# Side-chain changes in a nanobody modelled against a Kutzneria helix-turn-helix protein

The starting design is a nanobody (VHH) modelled on a helix-turn-helix domain protein from Kutzneria.

Target: MHESRDTESATFGALADPSRRAVLRLLSEHPELTASQIAAGFHHIGRTAVSTHLRILREAGLVQERRQGRFRLYSLRTRPVEEAVTVLSRLVTTHRHQPHHRVEQPIRLTGG

Starting nanobody: EVQLVESGGGLVQAGGSLRLSCVASGIISSDNMMAWYRQPPGNERDWVATIVDDKATYADSVKGRFTVSRDNAKNTLYLQMNSLEPEDTATYYCWDYDNMIWGQGTLVTVSS

The two are predicted to dock like this:
């Protein structure tokens, strides 16, 4: 239970940053990219920031890193993204299927 | 501009062998990092193998059965597939990391 909620929080935290979403978008368009290829797509934020974003994304489980010789290759991991989509979809589904009930407003009495 | 064309797919019985080719048109360095991917019917594209600097790495599901090689004189990447199983049925694509392009794919069907 707590582990699942911790993973969900890491995913949404990583997704909150627009630069990290842009990195994920780039990775979604390609099977794998090197760190240099990713950095080339984001000249405006510098190499150090790209490295930090990749670390945060990897620690959140949203990207996978593997070695091929001297290269580090990054790819999108879709499962945590799918899980996040499921969480959001359930909010919408639950609301739509909620029986129509009015929440009774508290009666204004001495207690409260 | 580089284009990749896969060929060699077809119908083969389980236990059989096929050799796929990926021919590059245009300027390709002999040091290009290249890969084979496959997409089983109704599923996502899966990594099969990557080669750079004459080093190849393989997905666990194909180790010992598949071999990547290249012929630089012909600008051709090969995938030798032995001991084929029905689970190897897929459209096979080559990917050029350096030019960030796919081929159009070649269908392999393995019947039992």
């Amino acid at each position: 239970m707590h582990e699942s909620r911790d993973t969900e929080s890491a995913t949404f935290g990583a997704l909150a940053d627009p630069s990290r979403r842009a990195v994920l978008r780039l990775l979604s368009e390609h099977p794998e990219l090197t760190a240099s290829q990713i950095a080339a797509g984001f000249h405006h934020i510098g190499r150090t920031a790209v490295s930090t974003h990749l670390r945060i994304l990897r620690e959140a489980g949203l990207v996978q890193e593997r070695r091929q010789g001297r290269f580090r290759l990054y790819s999108l991991r879709t499962r945590p993204v799918e899980e996040a989509v499921t969480v959001l979809s359930r909010l919408v589904t639950t609301h739509r299927h909620q029986p129509h009930h009015r929440v009774e407003q508290p009666i204004r009495l001495t207690g409260g | 501009e580089v284009q990749l064309v896969e060929s060699g797919g077809g119908l083969v019985q389980a236990g059989g062998s096929l050799r796929l080719s990926c021919v590059a048109s245009g300027i390709i360095s002999s040091d290009n990092m290249m890969a084979w991917y496959r997409q089983p019917p109704g599923n996502e594209r899966d990594w099969v193998a990557t080669i750079v600097d004459d080093k190849a790495t393989y997905a666990d599901s194909v180790k010992g059965r598949f071999t990547v090689s290249r012929d630089n004189a012909k600008n051709t990447l090969y995938l030798q597939m032995n001991s084929l199983e029905p689970e190897d049925t897929a459209t096979y694509y080559c990917w050029d990391y350096d030019n960030m392009i796919w081929g159009q794919g070649t269908l392999v069907t393995v019947s039992s």

Numbering is sequential along each chain, rather than by an antibody scheme. Structures and binding outcomes alike are in silico predictions, not measurements.

The binder's CDR2 lies against the target's strand and loop from Arg66 to Arg70, with CDR1 reaching target Phe71 and Leu73. CDR3 and nearby framework residues meet the target's loop from His30 to Leu33. Each variant is compared with the baseline, the best design up to that point. Mutations are always in the binder, and target residues are marked as such.

## 1. Thr50Ser

Thr50, in CDR2, hydrogen-bonds to target Arg66 and packs against target Gln68. In this binder, Thr50Ser reduces predicted binding, and the baseline stands. The variant has no reliable placement. Serine keeps the hydroxyl, so threonine's methyl group may supply packing or orient the bond.

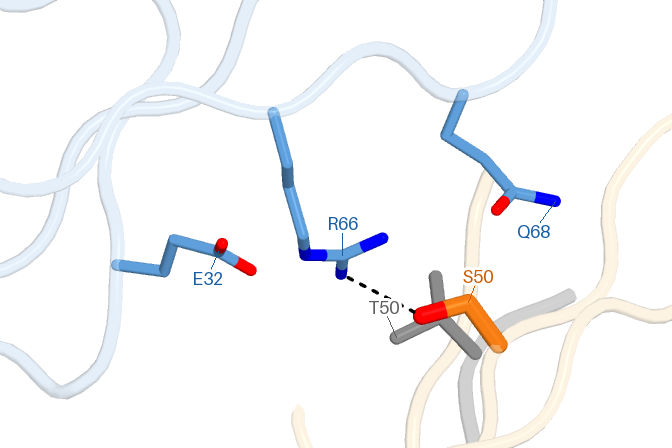
Thr50Ser near target Glu32, Arg66 and Gln68, with the old side chain gray, the new orange and target residues blue. Throughout, dashed lines are the polar contacts of just the one model drawn; the discussion ignores those that don't recur across predictions.

## 2. Val52Gly and Lys55Gln

In CDR2, Val52 rests on target Gln68, and Lys55 forms a backbone hydrogen bond with it. Introducing Val52Gly and Lys55Gln is predicted to raise binding greatly, and both enter the baseline.

Both new residues make backbone hydrogen bonds to target Gln68, and Gln55 also bonds to the backbone of target Gly69. Binder Asp53 gains packing on that glycine and a bond to the backbone of target Arg70, although binder Met33 and Met100 each lose a contact. Removing valine's bulk may let the loops approach, but neither mutation is tested alone.

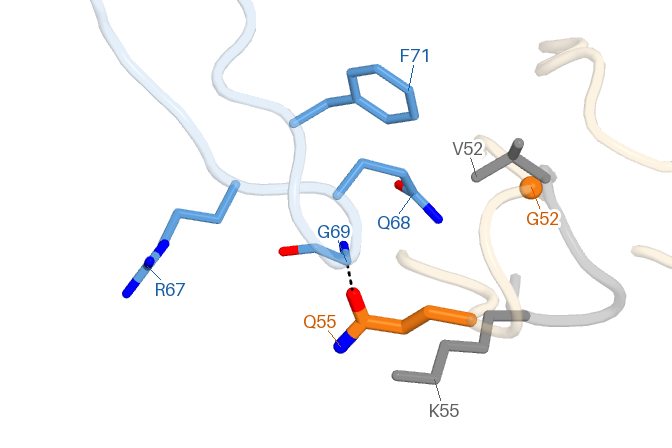
Val52Gly and Lys55Gln near target Arg67, Gln68, Gly69 and Phe71.

## 3. Asp53Leu and Tyr97Asn

Asp53 lies along target Gly69 to Phe71 and forms a salt bridge with target Arg70. Tyr97, in CDR3, hydrogen-bonds to target Glu32, Arg66 and Gln37 and packs against target Leu73. For this pair, predicted binding goes down sharply.

Leu53 holds no lasting contact, while Asn97 keeps only backbone-mediated bonds with target Glu32 and Gln37. Losing both the charge pair and tyrosine's reach probably contributes. The baseline is retained.

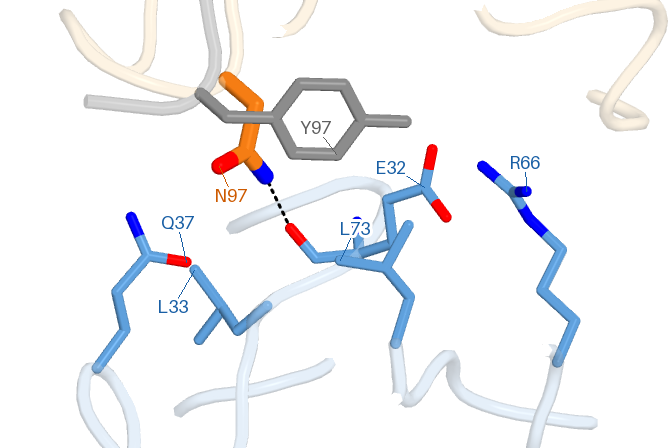
Tyr97Asn near target Glu32, Leu33, Gln37, Arg66 and Leu73.

## 4. Gly52Ile, Tyr97His and Asp98Thr

Gly52 bonds through its backbone to target Gln68, Tyr97 links target Glu32 and Arg66, and Asp98 grazes target Gln37. Together, these mutations reduce predicted binding and are dropped.

Ile52 packs against target Gln68 and Phe71, but binder Asp53 loses its recently gained contacts. His97 bonds to target Gln37 yet misses target Arg66, and Thr98 makes no stable contact. The new packing seemingly fails to repay the lost hydrogen bonds.

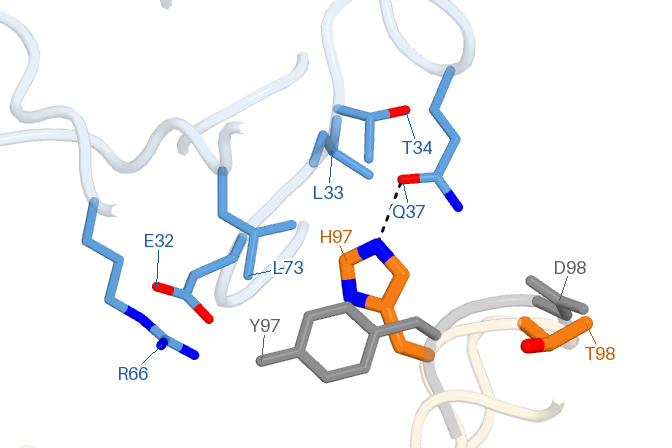
Tyr97His and Asp98Thr near target Glu32, Leu33, Gln37 and Arg66.

## 5. Thr50Ser and Thr57Glu

Both CDR2 threonines hydrogen-bond to target Arg66 and pack against target Gln68, to which Thr57 also bonds. Introducing the pair is expected to lower binding substantially, so neither is kept. No dependable complex emerges. Ser50 is already unfavorable alone, leaving glutamate's share unclear.

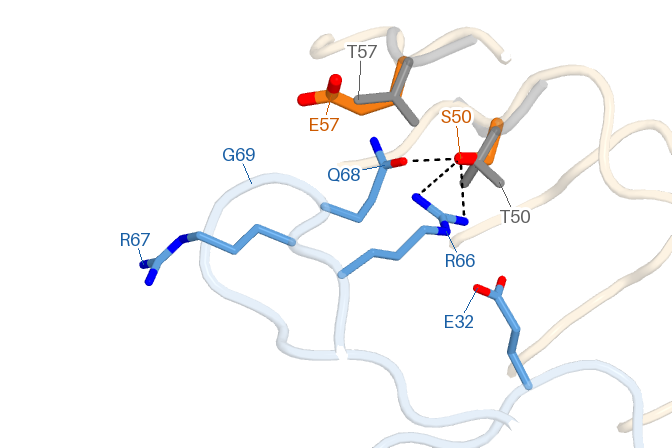
Thr50Ser and Thr57Glu near target Arg66, Arg67 and Gln68.

## 6. Met33Leu and Thr50Val

Met33, in CDR1, lies against target Gln68 and Phe71, while Thr50 bonds to target Arg66. With these mutations, predicted binding falls steeply, and the baseline stays. The binder's position becomes uncertain. Valine mimics threonine's shape without its hydroxyl, a plausible cause, though Leu33 may contribute.

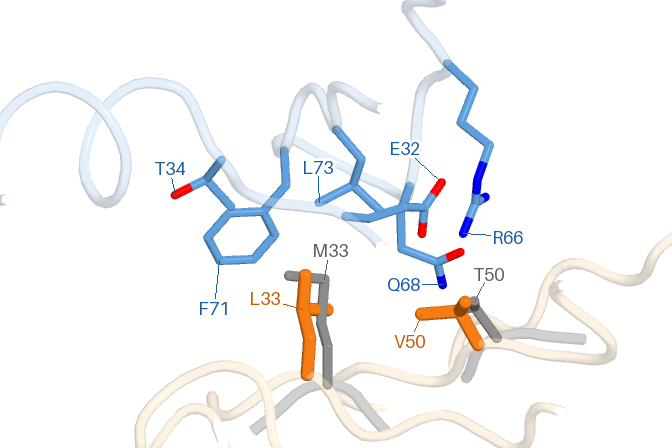
Met33Leu and Thr50Val near target Arg66, Gln68, Phe71 and Leu73.

## 7. Ile51Leu

Ile51, in CDR2, only brushes target Gln68. In this binder, Ile51Leu boosts predicted binding and joins the baseline. Leucine's contact is equally marginal, so the contacts do not explain the gain.

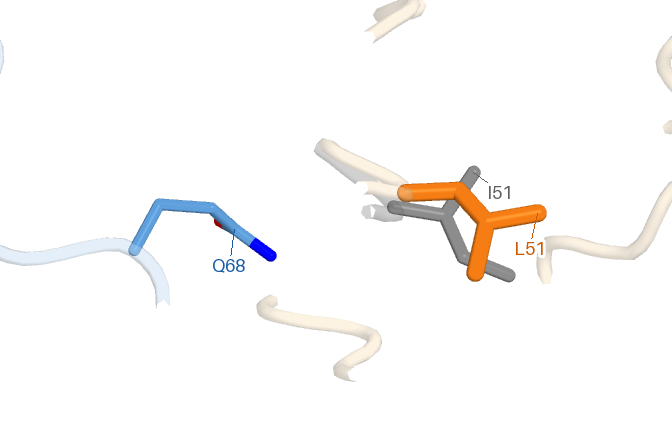
Ile51Leu near target Gln68.

## 8. Thr50Glu, Ala56Ser and Asp98Gly

Thr50 bonds to target Arg66, whereas Ala56 and Asp98 skim target Gln68 and Gln37, respectively. Introducing all three mutations is predicted to lower binding greatly, and they are discarded. No reliable arrangement is found. Glutamate could pair with arginine in principle but may be too long here; its effect is not isolated.

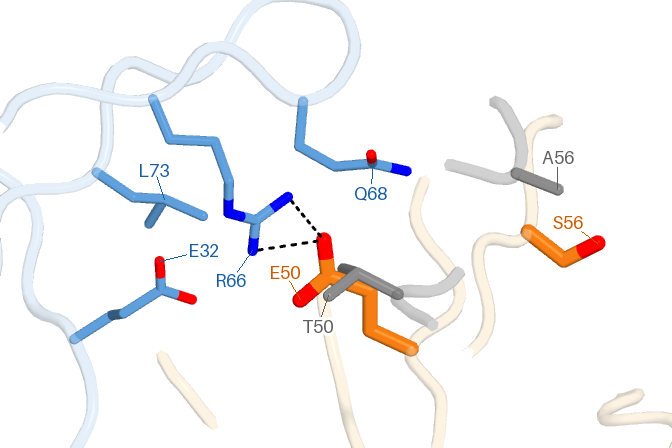
Thr50Glu and Ala56Ser near target Glu32, Arg66, Gln68 and Leu73.

## 9. Met33Leu, Asp98Asn and Met100Phe

Met33 touches target Gln68, Phe71 and Leu73 in the current baseline. In CDR3, Asp98 grazes target Gln37, and Met100 rests on target His30 and Leu33. With this set, predicted binding stays about level, as does the baseline.

Leu33 in the binder retains only target Phe71, Asn98 has no persistent contact, and Phe100 adds packing on target Gln37. Gains and losses may cancel.

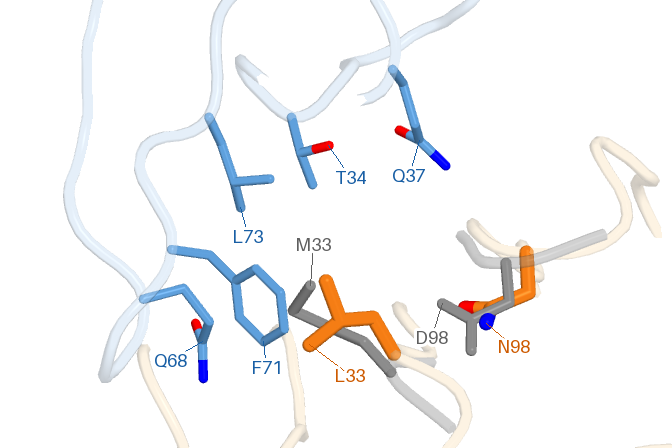
Met33Leu and Asp98Asn near target Gln37, Gln68, Phe71 and Leu73.

## 10. Asp54Gly, Asp98Asn and Met100Phe

Asp54, in CDR2, has no stable target contact; Asp98 and Met100 sit as just described. This combination boosts predicted binding, and all three mutations are carried forward.

Phe100 again reaches target Gln37, while Gly54 and Asn98 make no lasting contact. Compared with variant 9, either keeping Met33 or easing the CDR2 turn with glycine could explain the advantage.

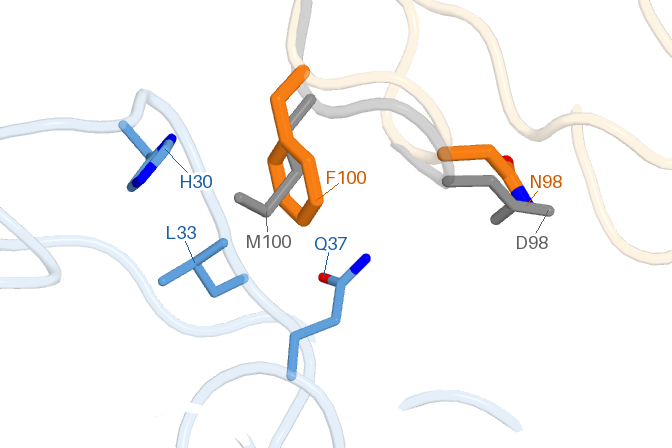
Met100Phe and Asp98Asn near target His30, Leu33 and Gln37.

## 11. Leu51Phe, Tyr97Trp and Phe100Pro

Leu51 brushes target Gln68, Tyr97 bonds to target Glu32, Arg66 and Gln37, and Phe100 covers target His30, Leu33 and Gln37. Introducing these mutations is expected to lower binding sharply, leaving the baseline in place.

Phe51 remains peripheral. Trp97 keeps the packing and bonds to the backbone of target Glu32, but loses the other bonds, and Pro100 disengages. The weakened CDR3 contacts are the likely cause.

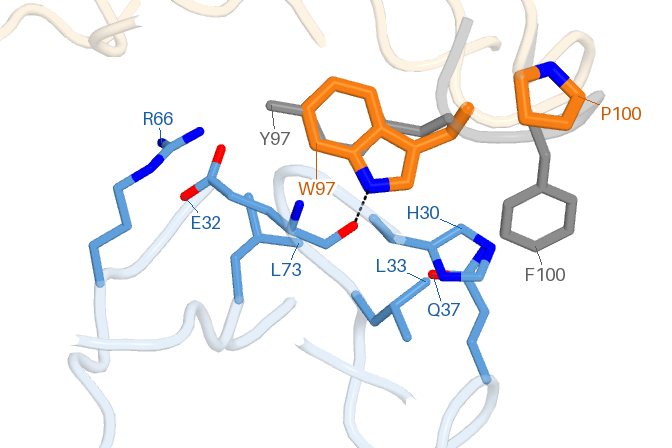
Tyr97Trp and Phe100Pro near target His30, Glu32, Leu33, Gln37 and Arg66.

## 12. Thr50Gln

Thr50 still contacts target Arg66 and Gln68. With Thr50Gln, predicted binding goes down steeply, and threonine stays. The complex cannot be modelled with confidence. Since glutamine can also hydrogen-bond, this site apparently needs threonine's compact, branched shape as well as polarity.

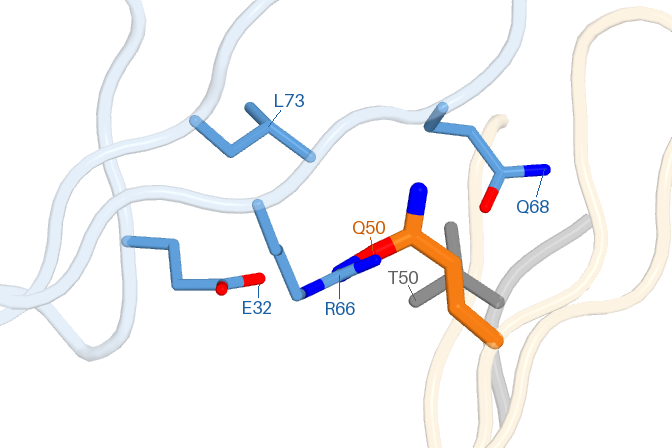
Thr50Gln near target Glu32, Arg66, Gln68 and Leu73.

## 13. Gly52Tyr

Gly52 meets target Gln68 through a backbone hydrogen bond. In this binder, Gly52Tyr greatly reduces predicted binding and is not adopted.

The ring packs against target Phe71, but the backbone bond disappears, and binder Asp53 loses packing on target Gly69 and Arg70 and its bond to the latter's backbone. As with isoleucine, bulk seems to hold the loops apart.

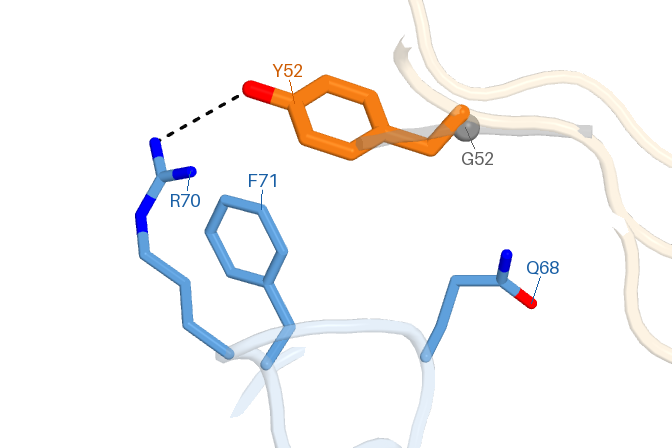
Gly52Tyr near target Gln68, Arg70 and Phe71.

## 14. Trp95Ile

Trp95, in CDR3, packs against target Pro31. Introducing Trp95Ile is predicted to lower binding severely, so tryptophan remains. No trustworthy placement results. Aromatic faces stack well on proline, and isoleucine probably cannot replace that broad surface.

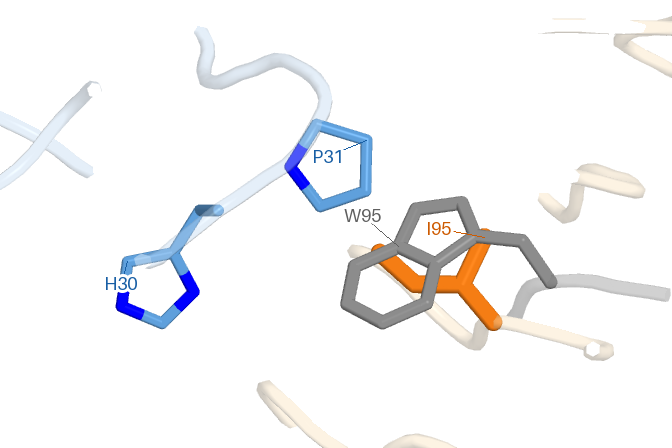
Trp95Ile near target His30 and Pro31.

## 15. Phe100Leu

Phe100 lies across target His30, Leu33 and Gln37. With Phe100Leu, predicted binding stays essentially put, and the baseline keeps phenylalanine. Leucine touches only target His30, suggesting that the ring's extra contacts add little.

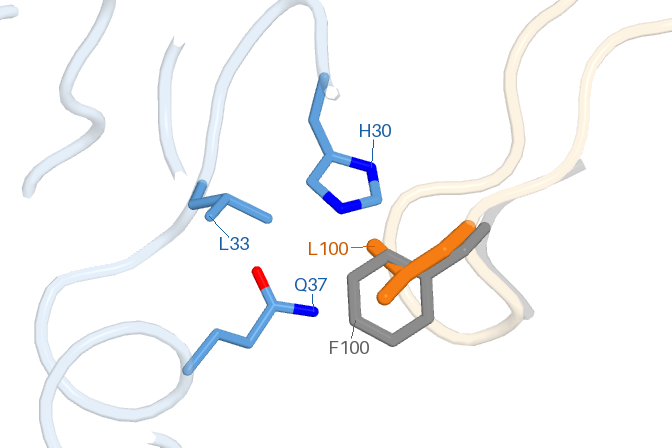
Phe100Leu near target His30, Leu33 and Gln37.

## 16. Leu51Arg, Gly52Leu and Tyr97Phe

Leu51 skims target Gln68, Gly52 bonds to it, and Tyr97 links target Glu32 and Arg66. Together, these mutations strongly reduce predicted binding and are set aside.

Arg51 has no steady partner. Leu52 packs on target Gln68 and Phe71 while binder Asp53 again loses contacts, and Phe97, lacking a hydroxyl, bonds to neither target Glu32 nor Arg66. These losses apparently outweigh a new salt bridge between binder Glu44 and target Arg77.

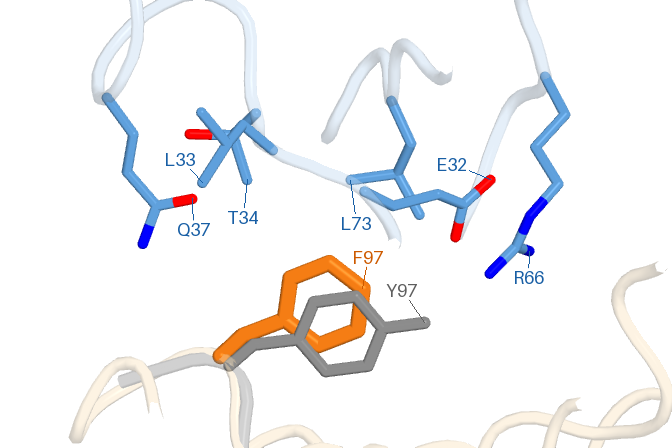
Tyr97Phe near target Glu32, Gln37, Arg66 and Leu73.

## 17. Asp53Pro, Trp95Phe and Phe100Asn

Asp53 pairs with target Arg70, Trp95 rests on target Pro31, and Phe100 covers target His30, Leu33 and Gln37. Introducing this set is expected to lower binding greatly; the baseline holds. The binder lacks a convincing position. Lost charge, a constrained backbone and reduced nonpolar surface could each contribute.

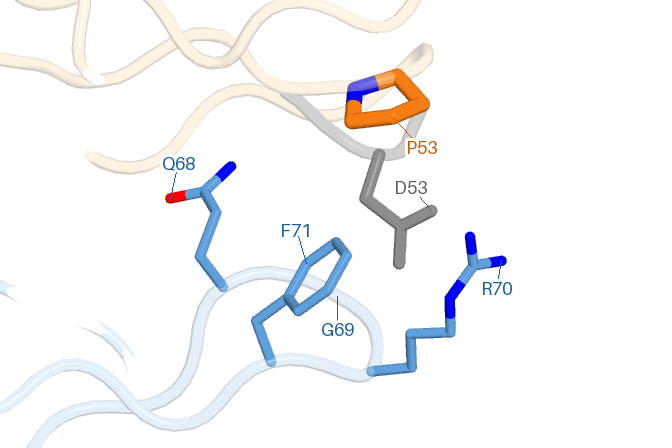
Asp53Pro near target Gln68 to Phe71, with the variant overlaid on the earlier design's pose.

## 18. Gly52Asn and Asp53Phe

Gly52 and Asp53 together engage target Gln68 to Phe71. With both replaced, predicted binding drops sharply, and neither mutation is kept. The model gives no firm placement, plausibly because the pair crowds the loop and removes the salt bridge.

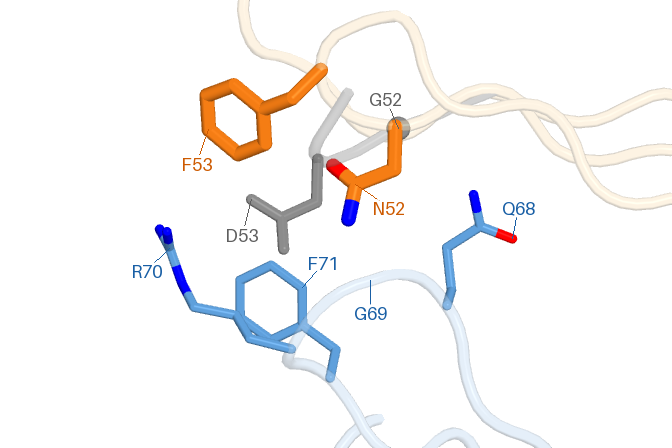
Gly52Asn and Asp53Phe near target Gln68 to Phe71, with the variant overlaid on the earlier design's pose.

## The resulting design and the target's preferences

The best design is variant 10, carrying Ile51Leu, Val52Gly, Asp54Gly, Lys55Gln, Asp98Asn and Met100Phe. Its interface is confidently modelled, and its predicted binding far exceeds that of the start.

Final nanobody: EVQLVESGGGLVQAGGSLRLSCVASGIISSDNMMAWYRQPPGNERDWVATLGDGQATYADSVKGRFTVSRDNAKNTLYLQMNSLEPEDTATYYCWDYNNFIWGQGTLVTVSS

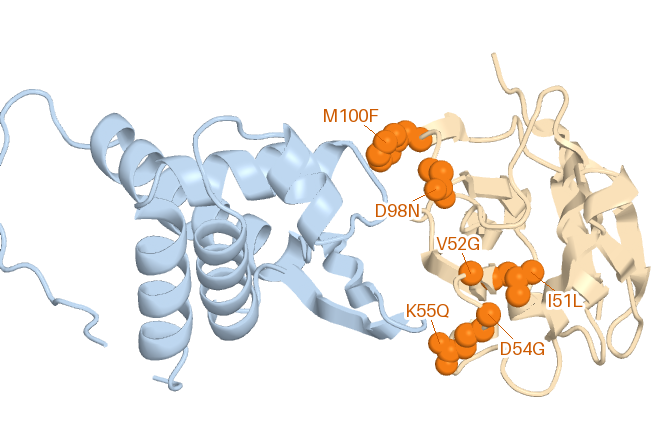
The whole final complex, with the target pale blue, the binder pale orange and side chains differing from the start as orange spheres.

The predictions favor a close, polar fit of CDR2 against target Arg66 to Phe71: threonine at binder position 50, leucine at 51 and glycine at 52. Asp53, Gln55 and Thr57 complete this network, although their individual contributions are untested.

At the other patch, they favor Trp95 over target Pro31, which framework Tyr37 and Trp102 also touch. Tyr97 appears suited to linking target Glu32 and Arg66 through its hydroxyl, though it is only changed alongside other residues. Position 100 accepts phenylalanine or leucine.

The changes to avoid are replacing Thr50, adding bulk at position 52, shrinking Trp95 and, less certainly, removing Asp53's charge or Tyr97's hydroxyl.